A minibinder against a Thermoprotei nucleotidyltransferase domain

The starting design was a helical minibinder of 74 residues, modelled with its fourth helix lying against a nucleotidyltransferase domain-containing protein from Thermoprotei.

Target: MQRRSLNTLKNFLRSRANSLRKRPYLIRKFLNELVCLLGHEATVIVFGGRGSLDTIYSSEPRDLDLMVIVKDNVSKAEELIYNVKPRTLPADIIVLKLDTFNPCKGVLRNMLKKHIIIHDGLGIKSLIDKCVHVI

Starting design: MSEEMKRFIEQLKREFREFARSFGVDAELEDDEELARIVEKRARRNGLTLEELAEPYAMFKILRTLLVEYMMSQ

Co-folded model of the target and the binder:
């Protein structure tokens, strides 16, 4: 193994370890800022591996899986969201428009089988609950 | 687009077809330049290289997002 390649790997692993140590704090900070920013314009859902009360703020090496439902202007919402997202926080953020959002469709139902609605600015919790039964 | 990106897009299209089929959806991704823009944006936003995005875990998340967007646009 080339010395340059080994040093690059060492730096990468160190950076990843630092990111994991800060992850619970970064997630809390990001979600709080996001809720304040979006207010009544969005519903914010954590899903997937962090989609339960005991995993949402864990230090485990799981990305933050986030679904944000907005009334309109998905591109603007994405811009706002990524302006406040810490660059060192790995996240999978899906922004969907309310008028085409159908949580009863199989792919969404499957994705949302583990989820927490952390903020329901659009008032759609009951719409989601009708289609999705948390496992 | 770079040769690395071309190879990534080819892999992405192949895996998307299989991923969609697992949900009973017969779908294809066809716009390589749009896909390249999406991939570049995702890499930038998450601080990841294409090599890191090609790992199964990261690829699954890209496929998931693309399938949701495809289904919601129908």
């Amino acid at each position: 193994m080339q010395r340059r390649s080994l040093n690059t790997l060492k730096n990468f692993l160190r950076s990843r370890a630092n990111s994991l140590r800060k992850r619970p704090y970064l997630i809390r900070k990001f979600l709080n800022e996001l809720v304040c920013l979006l207010g009544h314009e969005a519903t914010v859902i954590v899903f997937g591996g962090r989609g339960s009360l005991d995993t949402i703020y864990s230090s485990e090496p799981r990305d933050l899986d986030l679904m944000v439902i907005v009334k309109d202007n998905v591109s603007k919402a994405e811009e706002l969201i990524y302006n406040v997202k810490p660059r060192t926080l790995p996240a999978d953020i899906i922004v969907l428009k309310l008028d085409t959002f159908n949580p009863c469709k199989g792919v969404l139902r499957n994705m949302l089988k583990k989820h927490i609605i952390i903020h329901d600015g659009l008032g759609i919790k009951s719409l989601i609950d009708k289609c999705v039964h948390v496992i | 687009m770079s040769e690395e990106m071309k190879r990534f897009i080819e892999q992405l299209k192949r895996e998307f077809r299989e991923f969609a089929r697992s949900f009973g959806v017969d779908a294809e991704l066809e716009d390589d330049e749009e896909l390249a823009r999406i991939v570049e944006k995702r890499a930038r936003r998450n601080g990841l290289t294409l090599e890191e995005l090609a790992e199964p875990y990261a690829m699954f998340k890209i496929l998931r997002t693309l399938l949701v967007e495809y289904m919601m646009s129908q």

Along that helix, the binder's Tyr57, Lys61 and Arg64 met an acidic patch formed by the target's Asp63, Asp65 and Asp92. Further on, the binder's Leu67, Val68, Met71 and Met72 covered a largely hydrophobic surface around the target's Leu96, Val107, Leu108 and Met111. The binder's second helix contributed Arg42 and Arg45, and its first contributed Phe23.

Every structure, and every gain, loss or tie described here, was computed rather than measured. Each mutant was made from the best design so far, the working design, and compared with it.

Mutant 1. The edit was arginine 42 to tyrosine, in the binder's second helix, where the arginine formed a salt bridge with the target's Asp92. Against the working design, it was predicted to leave a poorer binder. No reliable pose emerged, but a neutral ring cannot pair charges with an aspartate, which probably mattered. Arg42 stayed.

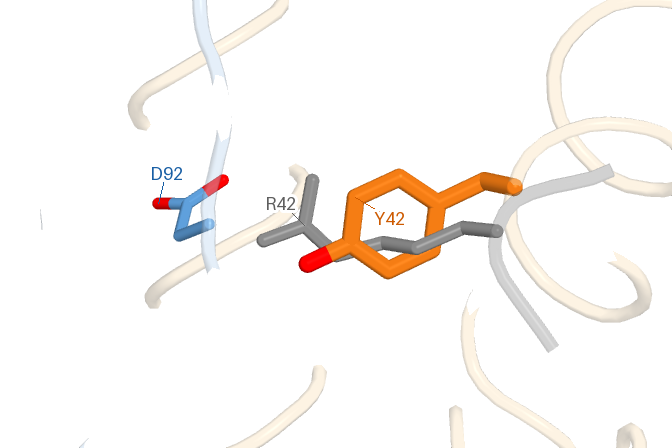
Arginine 42 to tyrosine, with the old side chain in gray, the new one in orange and the target's Asp92 in blue. The close-ups each come from a single predicted structure, whose polar contacts are dashed; the text goes by what most predictions agree on, which may be fewer bonds.

Mutant 2. One turn along, arginine 45 went to methionine. The arginine had paired with the target's Glu78 and rested on its Tyr82. Put simply, the binder was expected to stick about as tightly as before. Methionine kept the Tyr82 contact, while the binder's Lys41 picked up a salt bridge to Glu78, perhaps covering the loss. The edit was not kept.

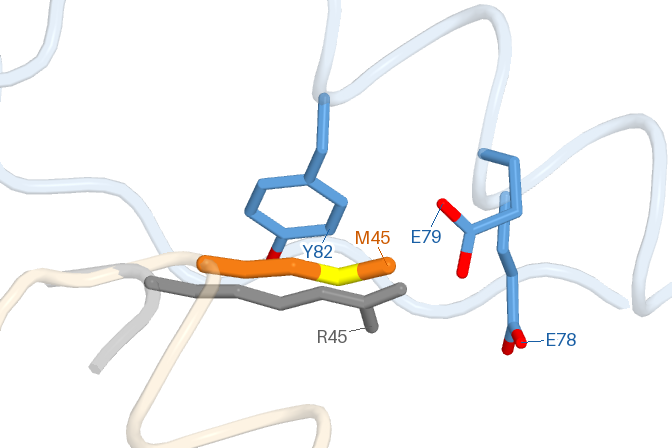
Arginine 45 to methionine, with the target's Glu78, Glu79 and Tyr82.

Mutant 3. In the fourth helix, arginine 64 went to valine. The arginine had bridged the target's Asp65 and Asp92 while lying against its Phe47 and Met111. This mutant showed far poorer predicted binding, with no dependable placement on the target. Short, uncharged valine presumably could supply neither the reach nor the charge, and it was dropped.

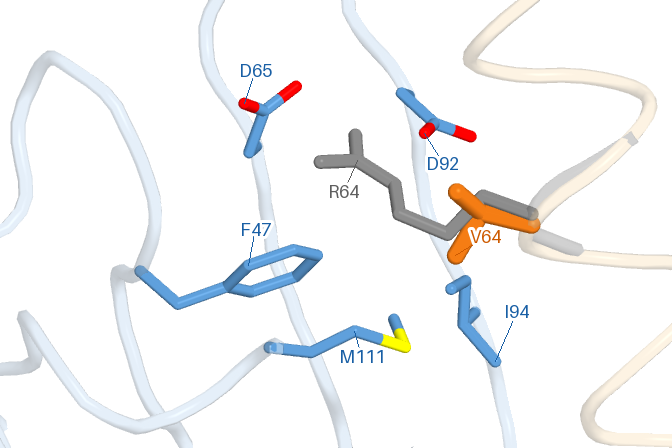
Arginine 64 to valine, laid onto the earlier design's pose, with the target's Phe47, Asp65, Asp92 and Met111.

Mutant 4. Next came valine 68 to phenylalanine, where the valine nestled among the target's Leu96, Leu108 and Met111. The modelled association was weaker than in the working design, and the pose was uncertain. Phenylalanine is hydrophobic too, so its bulk was the likelier problem. Val68 remained.

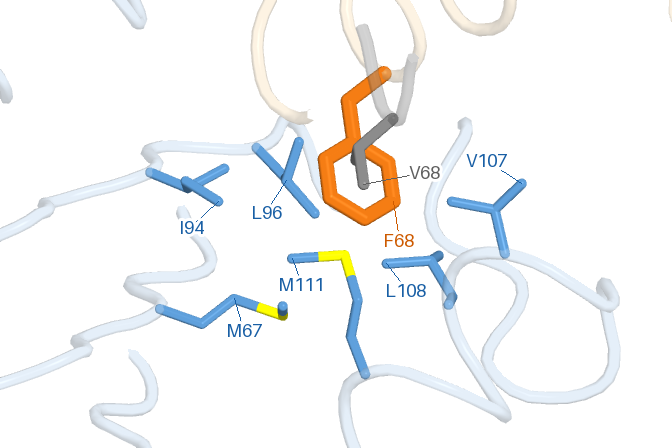
Valine 68 to phenylalanine, with target residues including Leu96, Leu108 and Met111.

Mutant 5. In the first helix, phenylalanine 23, which leaned on the target's Val107, went to asparagine. Predicted affinity rose, and this became the working design. Asparagine still touched Val107, while the binder's Met71 eased away from that residue. The contacts did not explain the gain, though an aromatic ring was apparently unnecessary here.

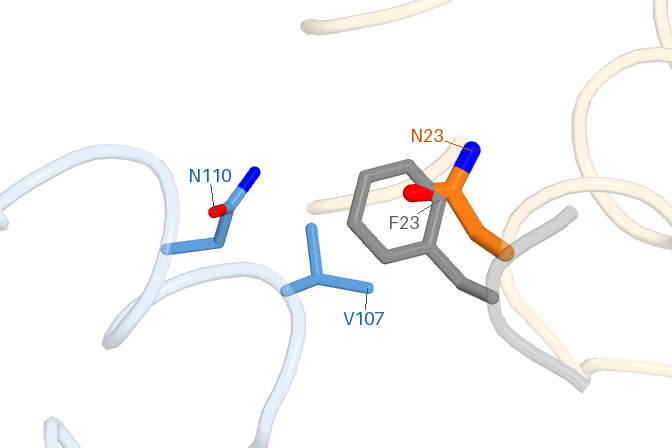
Phenylalanine 23 to asparagine, with the target's Val107 and Asn110.

Mutant 6. Arginine 42, the partner of the target's Asp92, went to tryptophan. The edit was predicted to leave a much poorer binder than the working design, and gave no trustworthy pose. As with tyrosine, a bulky neutral ring had replaced a flexible cation, so lost charge, awkward shape or both could have been responsible. Arg42 was retained.

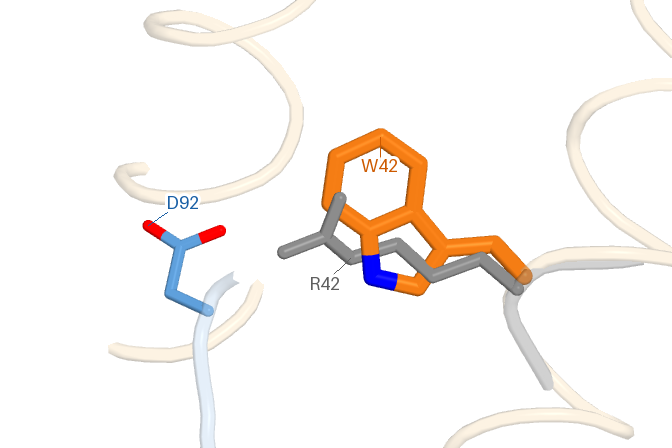
Arginine 42 to tryptophan, with the target's Asp92.

Mutant 7. Arginine 64 went to leucine, at the spot where it joined the target's Asp65 and Asp92 and touched Phe47 and Met111. In the prediction, this binder stuck far less tightly and found no convincing position. Leucine offers more hydrophobic surface than valine, but that seemed no substitute for arginine's hold on the aspartates. It was discarded.

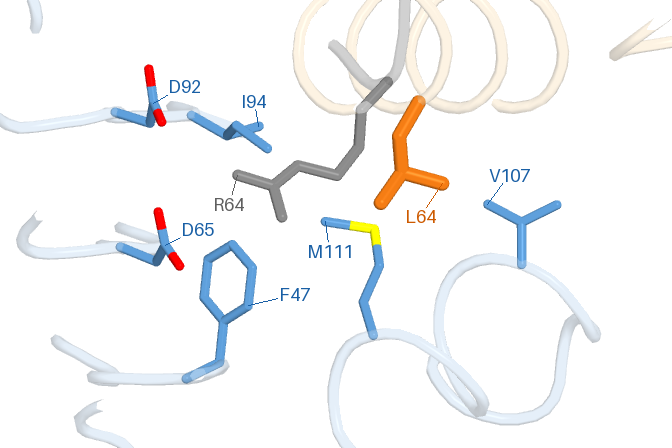
Arginine 64 to leucine, with target residues including Phe47, Asp65, Asp92 and Met111.

Mutant 8. Near the end of the fourth helix, methionine 71 went to tyrosine. By now the methionine only grazed the target's Lys105 and Val107. The mutant showed poorer computed binding. Tyrosine settled against Lys105, but the binder's Met72 lost its own contact with that lysine, suggesting that the ring disturbed its neighbour. Met71 stayed.

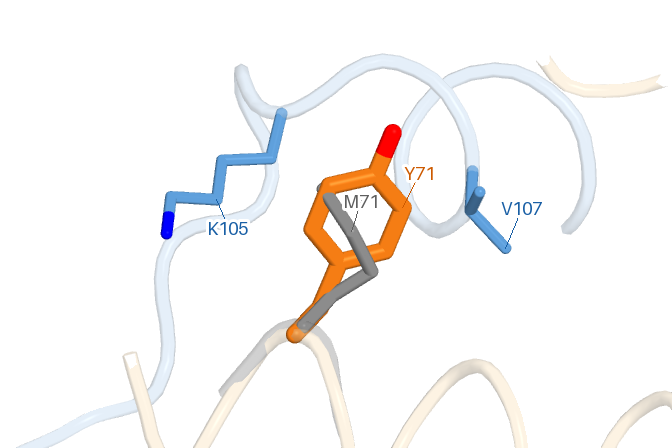
Methionine 71 to tyrosine, with the target's Lys105 and Val107.

Mutant 9. Arginine 64, still salt-bridged to the target's Asp65 and Asp92 beside Phe47 and Met111, went to lysine. The predicted grip was far weaker than in the working design, again without a reliable pose, so the arginine stayed. Positive charge alone was evidently not enough. Arginine's longer side chain ends in a flat guanidinium group that can donate hydrogen bonds in several directions, and valine, leucine and lysine probably all fell short for want of it.

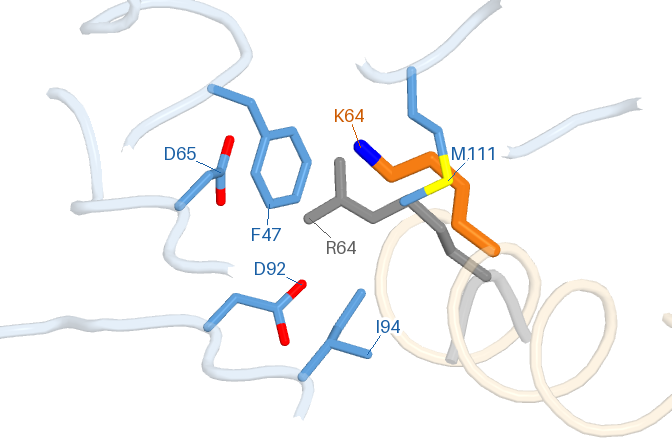
Arginine 64 to lysine, with target residues including Phe47, Asp65, Asp92 and Met111.

Mutant 10. The edit was leucine 67 to tyrosine, where the fourth helix rested on the target's Val107. Computed affinity stayed roughly level. Tyrosine kept that contact, and the binder's Met71 regained Val107, while its Tyr57 slipped off the target's Asp63. The position seemed to have room for a ring without profiting from it, and Leu67 remained.

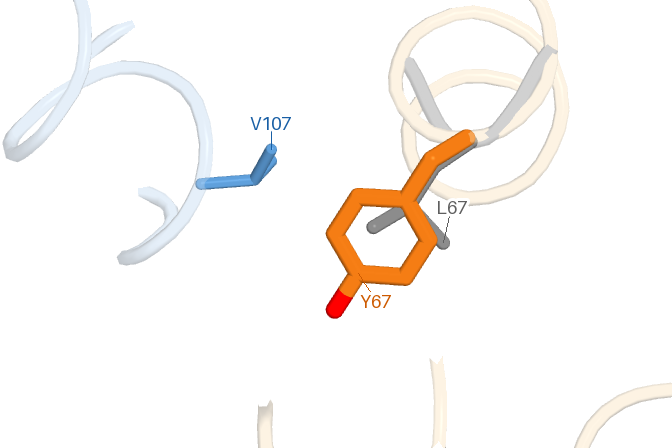
Leucine 67 to tyrosine, with the target's Val107.

Mutant 11. Methionine 71, in only faint contact with the target's Lys105 and Val107, went to glutamate. Against the working design, the edit was predicted to leave a far better binder, and it was carried forward. Glu71 lay against Val107 and made a backbone hydrogen bond with Lys105, although the binder's Val68 lost touch with the target's Leu108. A flexible, negative side chain may have suited the surroundings of that lysine, but no salt bridge appeared.

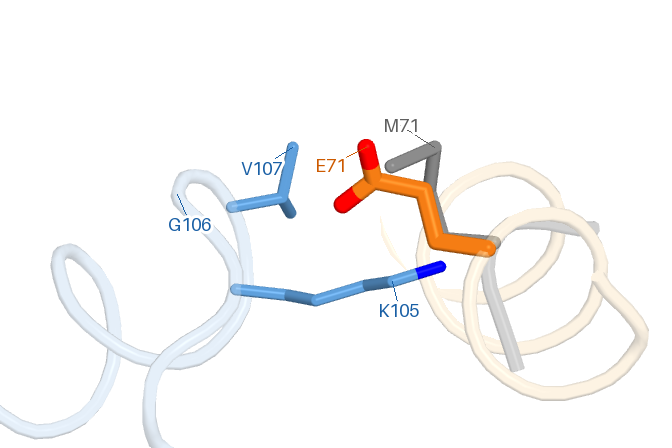
Methionine 71 to glutamate, with the target's Lys105, Gly106 and Val107.

Mutant 12. Valine 68 to phenylalanine was tried on this new background, where the valine touched the target's Leu96 and Met111. Simply put, the binder was expected to stick much less tightly. Once more it could not be placed with any certainty, consistent with a site too small for the ring. The valine was kept.

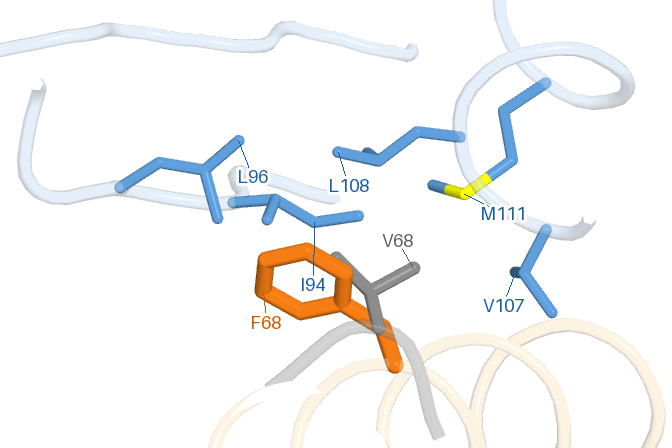
Valine 68 to phenylalanine, with target residues including Leu96, Leu108 and Met111.

Mutant 13. Next door, glutamate 69, which had no lasting contact with the target, went to histidine. This mutant showed better predicted binding and became the working design. Histidine just brushed the target's strand at Ile94, Val95 and Leu96, and a salt bridge then present between the binder's Lys41 and the target's Glu78 disappeared. Such light contact hardly explained the gain; removing a negative charge beside a hydrophobic strand may have helped.

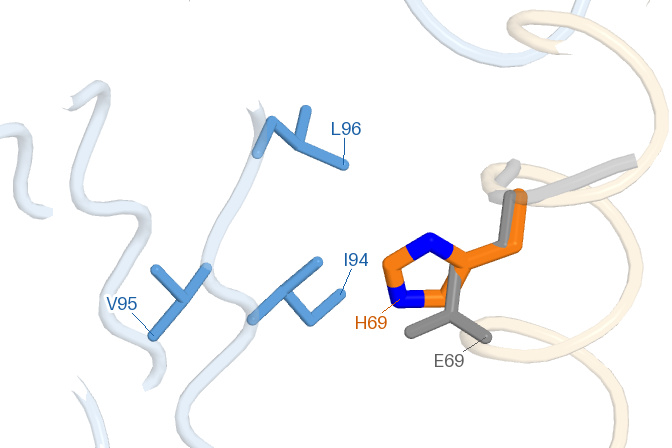
Glutamate 69 to histidine, with the target's Ile94, Val95 and Leu96.

Mutant 14. Methionine 72 went to glutamine, near the tip of the fourth helix. The methionine had spread across the target's Thr100, Phe101, Asn102, Lys105 and Leu108. The modelled association was about as strong as in the working design. Glutamine kept Leu108 and hydrogen-bonded to the backbone of Asn102, perhaps offsetting the lost packing, while the binder's Tyr57 let go of the target's Asp63. Met72 stayed.

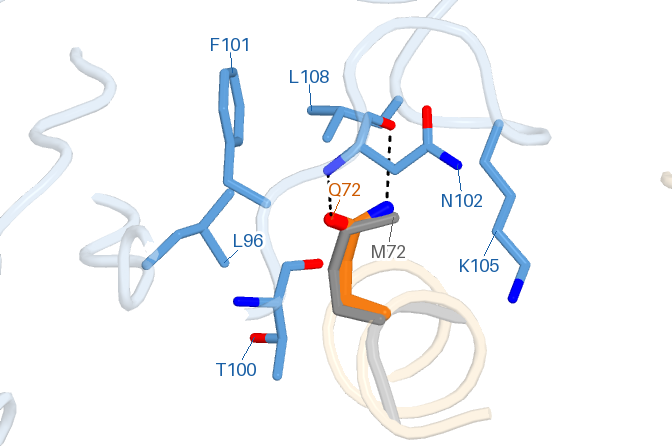
Methionine 72 to glutamine, with target residues including Thr100, Phe101, Asn102, Lys105 and Leu108.

Mutant 15. Valine 68, now back against the target's Leu108 as well as Leu96 and Met111, went to leucine. Predicted affinity fell steeply, and the edit was dropped. Leucine kept those partners and reached Ile94, and the binder's Lys41 again paired with the target's Glu78, but Met72 came away from the target's Asn102 and Lys105. Taken with phenylalanine, this suggested that extra bulk here kept the helix from seating properly.

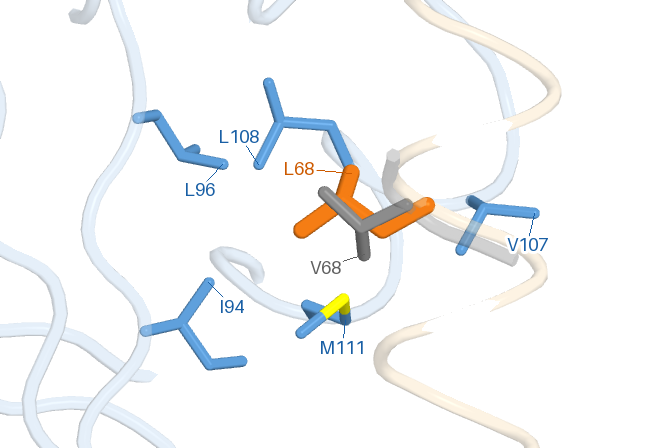
Valine 68 to leucine, with target residues including Ile94, Leu96, Leu108 and Met111.

Mutant 16. Glutamate 71, which at this stage simply rested on the target's Val107, went to histidine. The edit was predicted to leave a far poorer binder, so Glu71 stayed. Histidine touched Val107 and Lys105 and made a backbone hydrogen bond with the lysine, while the binder's Met72 lost the target's Asn102. That bond therefore seemed not to explain glutamate's advantage. More plausibly, the position favored negative charge and disliked rings, since both tyrosine and histidine unsettled Met72.

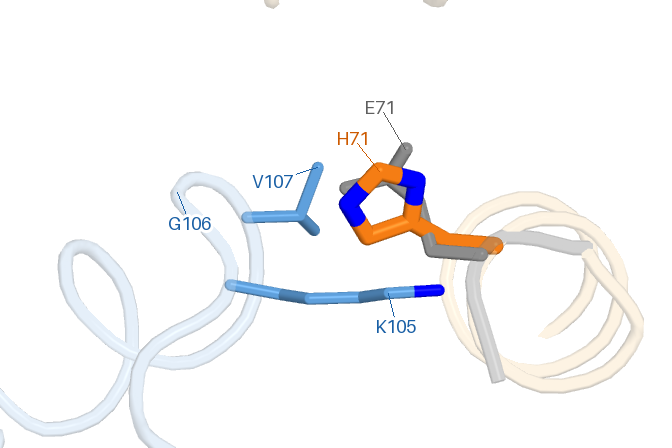
Glutamate 71 to histidine, with the target's Lys105, Gly106 and Val107.

The best design overall was mutant 13, carrying phenylalanine 23 to asparagine, methionine 71 to glutamate and glutamate 69 to histidine. It was predicted to bind far better than the start, with a well-defined interface.

Final design: MSEEMKRFIEQLKREFREFARSNGVDAELEDDEELARIVEKRARRNGLTLEELAEPYAMFKILRTLLVHYEMSQ

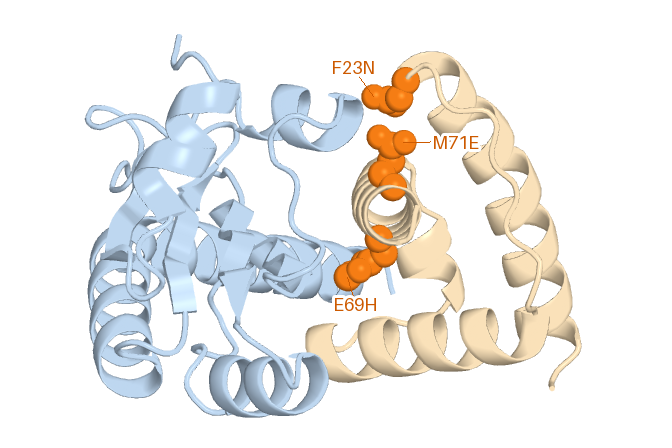
The whole final complex, with the target in pale blue, the binder in pale orange and the side chains that differ from the start as orange spheres.

So what did this target want? At its acidic patch, the predictions favored arginine at binder position 64, spanning Asp65 and Asp92, and arginine at 42, also meeting Asp92. The binder's Tyr57 and Lys61 engaged the same patch but were never varied. At the hydrophobic surface, they favored compact valine at binder position 68, with glutamate at 71 beside the target's Lys105 and Val107. On the binder's fringes, asparagine at 23 and histidine at 69 were preferred, for less clear reasons, while positions 45, 67 and 72 each tolerated the one alternative tried.

The predictions argued against rings at binder positions 42 and 71, enlarging Val68, and replacing Arg64, even with lysine. Above all, they favored side chains that matched the local charge and space over those that merely touched more of the target.